# Workshop: a nanobody on the Arm DNA-binding domain-containing protein of Salegentibacter

Target, the Arm DNA-binding domain-containing protein: MKLVYLQNTNNAYVLKAEVTFKFLGVSLGRRSKIFIRKYSDKKWREEKSGKLASRKEKFYLNKWLSDHQKFVEHY

Starting nanobody: QVQLVESGGGLVQSGDSLRLSCTASGRSSRFNNMGWYRQAPGKRRELVADIFLGVFIDYADSVKGRFTISRDNTKDTVYLQMNSLKPEDTAVYYCNAPDFDRRKGYWGKGTQVTVSS

The predicted pose of the binder on its target:
């Protein structure tokens, strides 16, 4: 997954990511996903499906959120 | 283009009820998320209530138990039922519908709610 953007809006963290599809190590394509983490909910959910982010997705999303928060604190 | 149109505002007395509605129109895709914000003179615009992903509802602490957000799934319409109104609820109420894929947010022009004591 690649980060496209992360922003604070609508009392939430909103993150757009690019996802690459692979089969047998070969890239079959790319698409975008929107993830939302409401301040009150504190869980990442994919906008289109409404489902919780997968364990693998949460790893990237939480890392990017942590990096974003450190950036805001220092600059 | 997308337009959000609020209705249902007005002048009422403390303890009264009002129901706001907001309809999205224009060349829009269906919105996954809609909500209500308000702004009183001299204050920042604040969240009142929103409904995300059709199921996740948030309320500001100051309106919990008094206000109810709901959505008509067959329309791009969101409602705010406001009960037990207080003078502190006096504000312009704005409908909001974000389009996160396009990184855009749509806002209505607002509807005035005035609550006299």
């Amino acid at each position: 997954m690649k980060l496209v953007y992360l922003q604070n809006t609508n009392n939430a963290y909103v993150l757009k990511a690019e996802v690459t599809f692979k089969f047998l190590g070969v890239s079959l394509g790319r698409r975008s996903k929107i993830f939302i983490r409401k301040y009150s909910d504190k869980k990442w959910r994919e906008e289109k499906s409404g489902k919780l982010a997968s364990r693998k997705e949460k790893f990237y999303l939480n890392k990017w959120l942590s990096d974003h928060q450190k950036f805001v604190e220092h600059y | 283009q997308v337009q959000l149109v609020e209705s249902g505002g007005g002048l009422v007395q403390s303890g009264d009820s009002l129901r706001l509605s907001c309809t999205a129109s224009g060349r829009s895709s269906r919105f996954n998320n809609m909500g209500w914000y308000r702004q009183a003179p001299g204050k920042r615009r604040e969240l009142v209530a929103d409904i995300f992903l059709g199921v996740f509802i948030d309320y500001a602490d100051s309106v919990k138990g008094r206000f109810t957000i709901s959505r008509d799934n067959t329309k791009d319409t969101v409602y705010l039922q406001m009960n037990s109104l207080k003078p502190e609820d006096t504000a312009v109420y704005y409908c909001n519908a974000p389009d996160f894929d396009r990184r855009k947010g749509y806002w209505g022009k607002g509807t005035q709610v005035t609550v006299s004591s």

Numbering is sequential along each chain, not an antibody scheme. Structures and outcomes alike come from a structure prediction model's scoring of each interface; nothing here is measured.

## The site and the starting interface

The target offers strands with a greasy centre (V14, I34, I36) flanked by two lysines, K16 and K38. Loops border them: N10 and N11 on one side, and R45 to G50 on the other.

In the starting model, binder F100 (CDR3) covers the greasy centre, while F52 (CDR2) lies on I36 and K38. Binder D50 and D58 pair with target K38, and D101 pairs with K16. Binder N32 and N33 (CDR1) and L53 (CDR2) meet E47, and P98 (CDR3) sits against N10. Each mutant below is compared with the running best, which is at first this design.

## The CDR3 stretch from P98 to R103

Q: What does R103K do near the end of CDR3? R103 rests on target Y5 and Q7 and hydrogen-bonds to Q7.

A: The modelled interface is essentially unchanged, and the starting design stays the running best. K103 still lies on Y5 and Q7 but loses the hydrogen bond. Lysine keeps the positive charge and much of the length, which probably explains the tolerance.

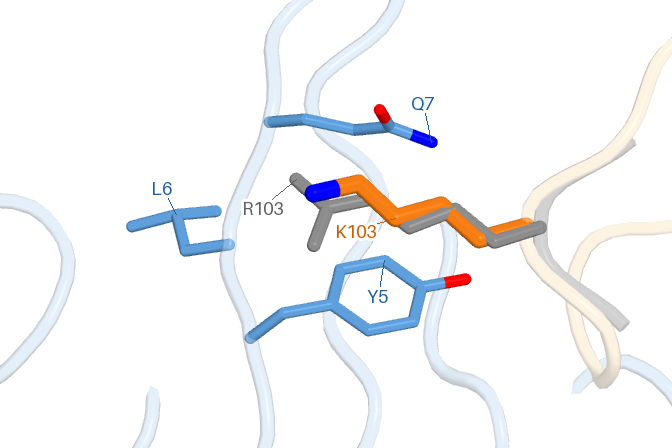
Close-up of R103K near target Y5, L6 and Q7, with the old side chain gray, the new one orange and the target's residues blue. In every panel, a dashed line is a polar contact in that particular model; a bond that most other predictions lack is treated as absent in the text.

Q: How does the double mutant P98L/D101E compare? P98 packs against target N10; D101 forms a salt bridge with K16 and also a hydrogen bond to it through its backbone.

A: It is far inferior by the score, so the starting design is kept. The model settles on no reliable placement, leaving no new contacts to interpret. Losing proline's rigidity may contribute, but the pair cannot be separated here.

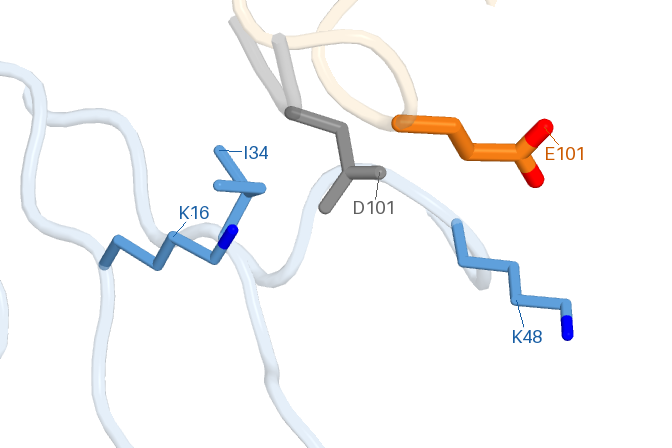
Close-up of D101E, laid onto the earlier design's pose, near target K16, I34 and K48.

## F52 in CDR2 and P98 in CDR3

Q: What follows from F52L? F52 packs on target I36 and K38.

A: This mutant is much less likely to bind, by the model, and is not carried forward. L52 keeps K38 but loses I36. Elsewhere, binder N32 loses its packing on E47, D58 its hydrogen bond to S40, and R103 its packing on Q7. Leucine is smaller than phenylalanine and lacks its flat aromatic ring, so it probably covers this patch less well.

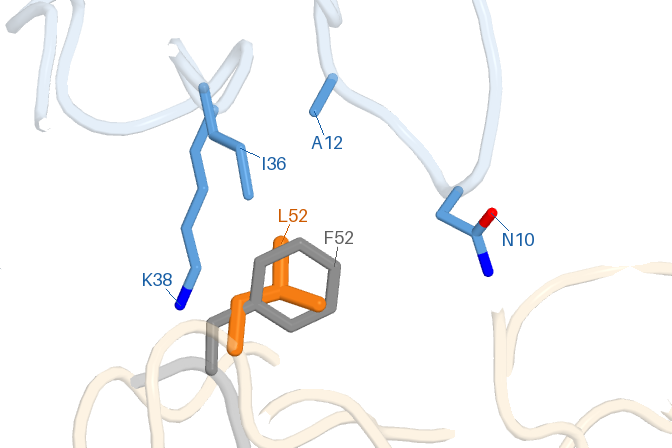
Close-up of F52L near target N10, A12, I36 and K38.

Q: What if P98 becomes arginine, P98R? The proline packs on target N10.

A: The mutation is expected to reduce affinity severely, and the starting design remains the running best. No trustworthy pose emerges, so the contacts cannot say why. A long, flexible, charged side chain is a poor stand-in for a compact, rigid one, which may be the problem.

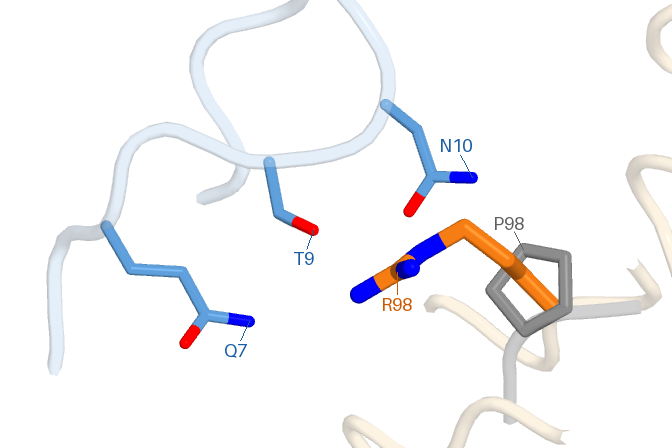
Close-up of P98R, laid onto the earlier design's pose, near target Q7, T9 and N10.

Q: Does a smaller polar residue, P98N, behave differently against N10?

A: By the score it too is far inferior, and it is dropped. Again the model offers no dependable pose. Asparagine is closer to proline in size but lacks its ring, so lost rigidity is a plausible cause.

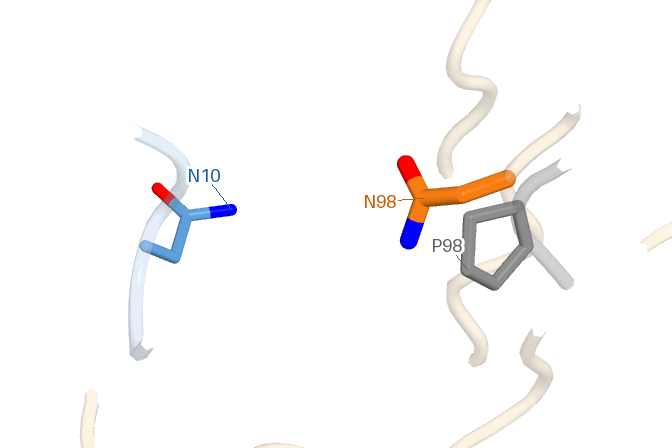
Close-up of P98N near target N10.

## From the CDR2 tip to the strand lysines

Q: What does the double mutant L53H/F100W do? L53 packs on target R45 and E47. F100 packs on T9, N10, V14, I34 and I36, and its backbone hydrogen-bonds to Y5.

A: The predicted interface neither gains nor loses noticeably, so the starting design stands. H53 hydrogen-bonds to the backbone of E47, K48 and G50 and packs on S49 and G50. W100 keeps the Y5 bond and packs on V14, I36 and E47, but leaves T9, N10 and I34. Binder N32 gains hydrogen bonds to E47 as N33 loses its own. Gains and losses may simply offset each other.

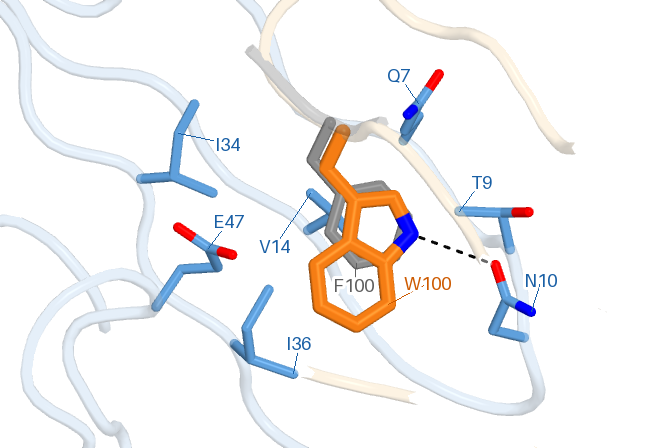
Close-up of F100W near target Q7, T9, N10, V14, I34, I36 and E47.

Q: How does D58S fare in CDR2? D58 packs on target K38, forms a salt bridge with it, and hydrogen-bonds to S40.

A: The modelled interface deteriorates, and the mutation is not kept. S58 retains only a hydrogen bond to K38, and binder R103 no longer packs on Q7. Serine has no charge to pair with the lysine, a likely reason for the drop.

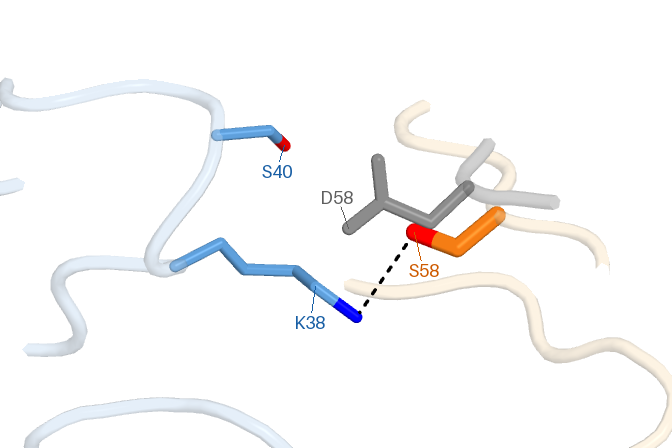
Close-up of D58S near target K38 and S40.

Q: What about N96R/D101E in CDR3? N96 hydrogen-bonds to target N10, and D101 holds K16 by salt bridge and backbone hydrogen bond.

A: The mutant is inferior by the score, and the running best is unchanged. E101 keeps both links to K16 and adds packing on I34. R96, however, finds no lasting partner, P98 and F100 lose their packing on N10, and F100 also leaves T9. Arginine's bulk may disturb the N10 side, although the two mutations are not tested apart.

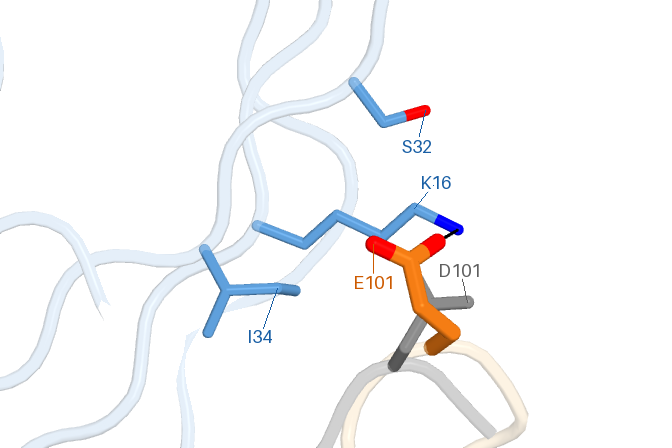
Close-up of D101E near target K16, S32 and I34.

Q: What does F56G/D101Q do? F56 (CDR2) packs on target R45; D101 makes the same two links to K16.

A: The double mutant is superior by the score and becomes the running best, with both mutations carried forward. G56 touches nothing steadily, and Q101 gives up K16 and packs on I34. Binder N32 now hydrogen-bonds to E47 in place of N33, and L53 shifts its packing from E47 to S49. These contacts do not clearly explain the gain, nor show which mutation matters more.

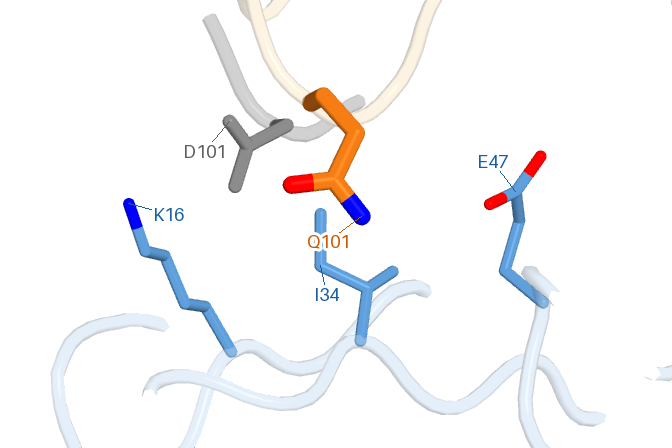
Close-up of D101Q near target K16, I34 and E47.

## The aromatic positions and P98 in the new background

Q: What happens with F52E? F52 still packs on target I36 and K38, and glutamate could in principle pair with the lysine.

A: The mutant is far less likely to bind, by the model, and F56G/D101Q stays the running best. No convincing pose is found. Placing a charge beside greasy I36, without the aromatic ring, probably costs more than any attraction to K38 returns.

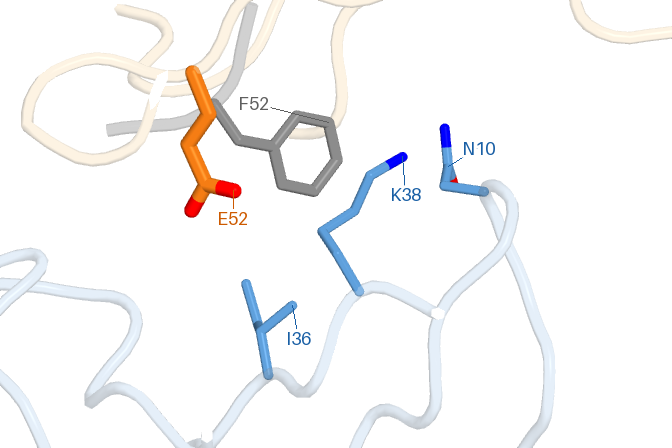
Close-up of F52E, laid onto the earlier design's pose, near target N10, I36 and K38.

Q: How does F100L/R103K compare? F100 now packs on target N10, V14, I34, I36 and E47, with its backbone bonded to Y5; R103 packs on Y5 and hydrogen-bonds to Q7.

A: Predicted affinity falls steeply, and the pair is rejected. The binder shifts in the model. L100 keeps most of its contacts but loses N10, K103 packs on Y5 and Q7 without the hydrogen bond, and binder Y37 loses its bond to N10. Leucine's smaller, non-aromatic side chain may fill the centre poorly, though the pair leaves the blame shared.

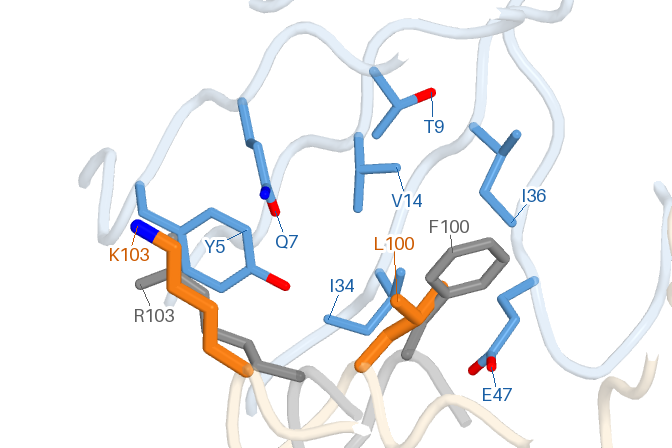
Close-up of F100L and R103K near target Y5, Q7, T9, V14, I34, I36 and E47.

Q: Does P98N act differently in this background, where P98 still packs on target N10?

A: The modelled interface again deteriorates sharply, so P98 is retained. N98 makes only marginal contact with N10, and the pose moves. Binder D50 loses its salt bridge with K38, while G54 gains a backbone-to-backbone hydrogen bond with E47. Loss of proline's rigidity would fit this result too.

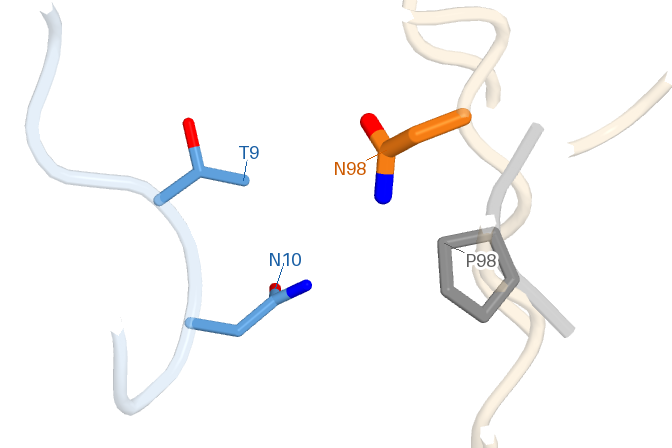
Close-up of P98N near target T9 and N10.

## V55 in CDR2 and F100 in CDR3

Q: What does V55L do? V55 packs on target K38 and D41.

A: The mutation is expected to enhance affinity, and it joins F56G/D101Q in the running best. L55 reaches I36, K38, R45 and E47. The backbone of binder G54 bonds to that of E47, the backbone of Q101 bonds to K16, and N33 takes over from N32 in hydrogen-bonding to E47. Leucine's extra length probably lets it cover more of the surface.

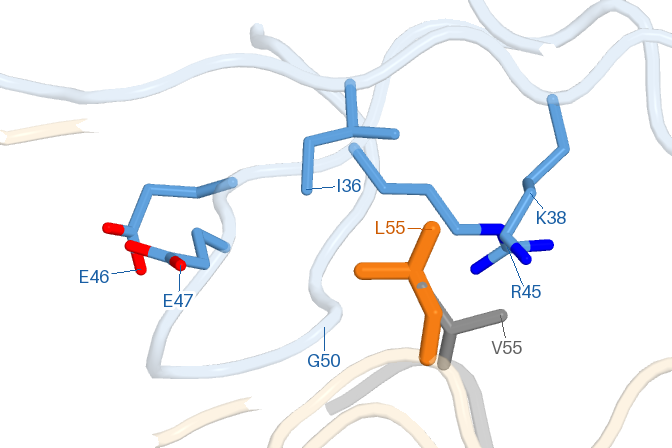
Close-up of V55L, with the old binder laid onto the new pose, near target I36, K38, R45, E46, E47 and G50.

Q: What if F100 becomes an acid, F100D? F100 packs on target N10, V14, I34 and I36, with its backbone bonded to Y5.

A: This mutant is drastically inferior by the score, and the running best is untouched. The model gives no credible pose. Aspartate is small and charged, a likely mismatch for the greasy V14, I34 and I36.

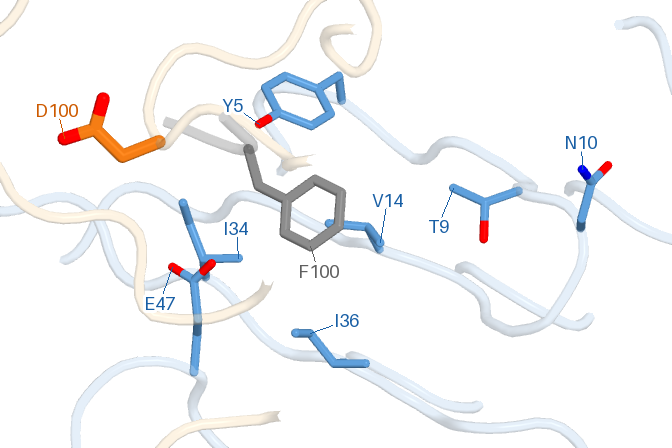
Close-up of F100D near target Y5, T9, N10, V14, I34, I36 and E47.

## CDR1 and the CDR2 tip

Q: What does N32K do in CDR1? N32 now only grazes target E47 and K48.

A: Predicted binding is far weaker, and N32 is kept. K32 grazes the same two residues, while binder G54 loses its backbone bond with E47. The contacts explain little of so large a drop; added positive charge near K48 may play a part.

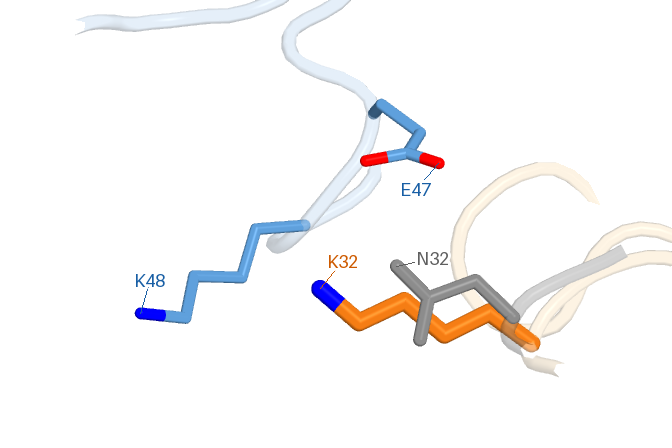
Close-up of N32K near target E47 and K48.

Q: How does N33V/L53G fare? N33 hydrogen-bonds to target E47, and L53 lightly touches E47 and K48.

A: The double mutant is far less likely to bind, by the model, and is set aside. Neither new residue holds a steady contact. Binder D50 swaps its salt bridge with K38 for a hydrogen bond to N11, and G54 loses its bond with E47. Valine cannot replace asparagine's side-chain hydrogen bond, which may contribute, but the two mutations are not separated.

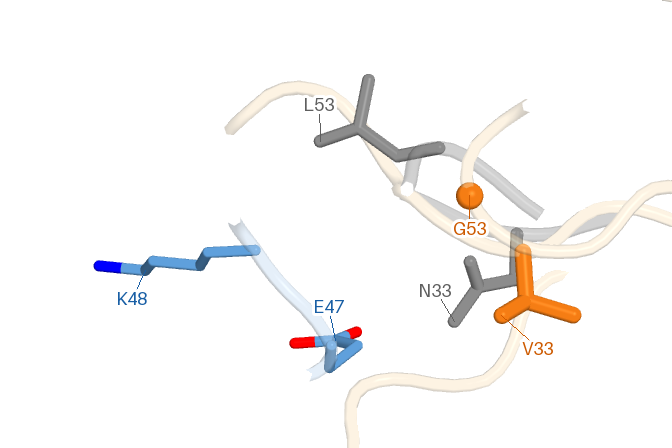
Close-up of N33V and L53G near target E47 and K48.

## The best design

The overall best is the starting nanobody with V55L/F56G/D101Q, predicted to be far superior to the start.

Final nanobody: QVQLVESGGGLVQSGDSLRLSCTASGRSSRFNNMGWYRQAPGKRRELVADIFLGLGIDYADSVKGRFTISRDNTKDTVYLQMNSLKPEDTAVYYCNAPDFQRRKGYWGKGTQVTVSS

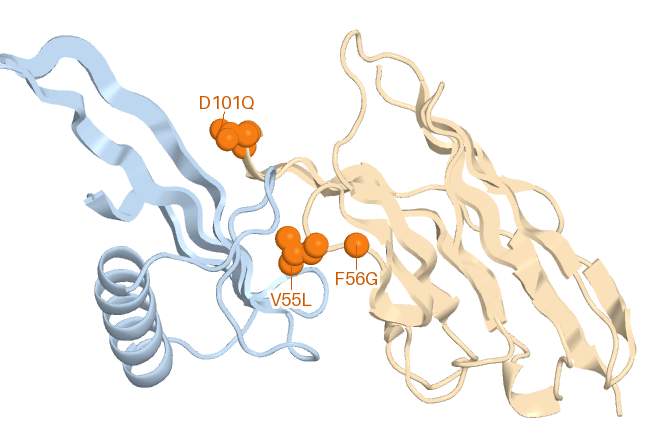
The whole final complex, with the target pale blue, the binder pale orange and the side chains that differ from the start shown as orange spheres.

## What this target wants from a binder

The predictions favor aromatic side chains over the target's greasy strands. At position 52, phenylalanine outranks both leucine and glutamate. At 100, aspartate fails badly, and leucine does so alongside R103K; tryptophan holds level, but only tested together with L53H.

Beside target N10, they favor proline at 98: every replacement tried there ranks far lower, though leucine is tried only with D101E. N96 is best left alone, with the caution that N96R is tested only in a pair.

For target K38, keep the acid at 58, since serine ranks lower. D50 also pairs with K38 but is never mutated, so its value is inferred from contacts alone. K16 is less demanding: glutamine at 101 appears in the best design, though its own effect is never separated from that of F56G.

Near the target's R45 to G50 loop, a longer greasy side chain at 55 is favored, as leucine outranks valine. Avoid lysine at 32, and be wary of losing N33 and L53 together. At 103, lysine can stand in for arginine in the starting design, so that hydrogen bond to Q7 looks dispensable there.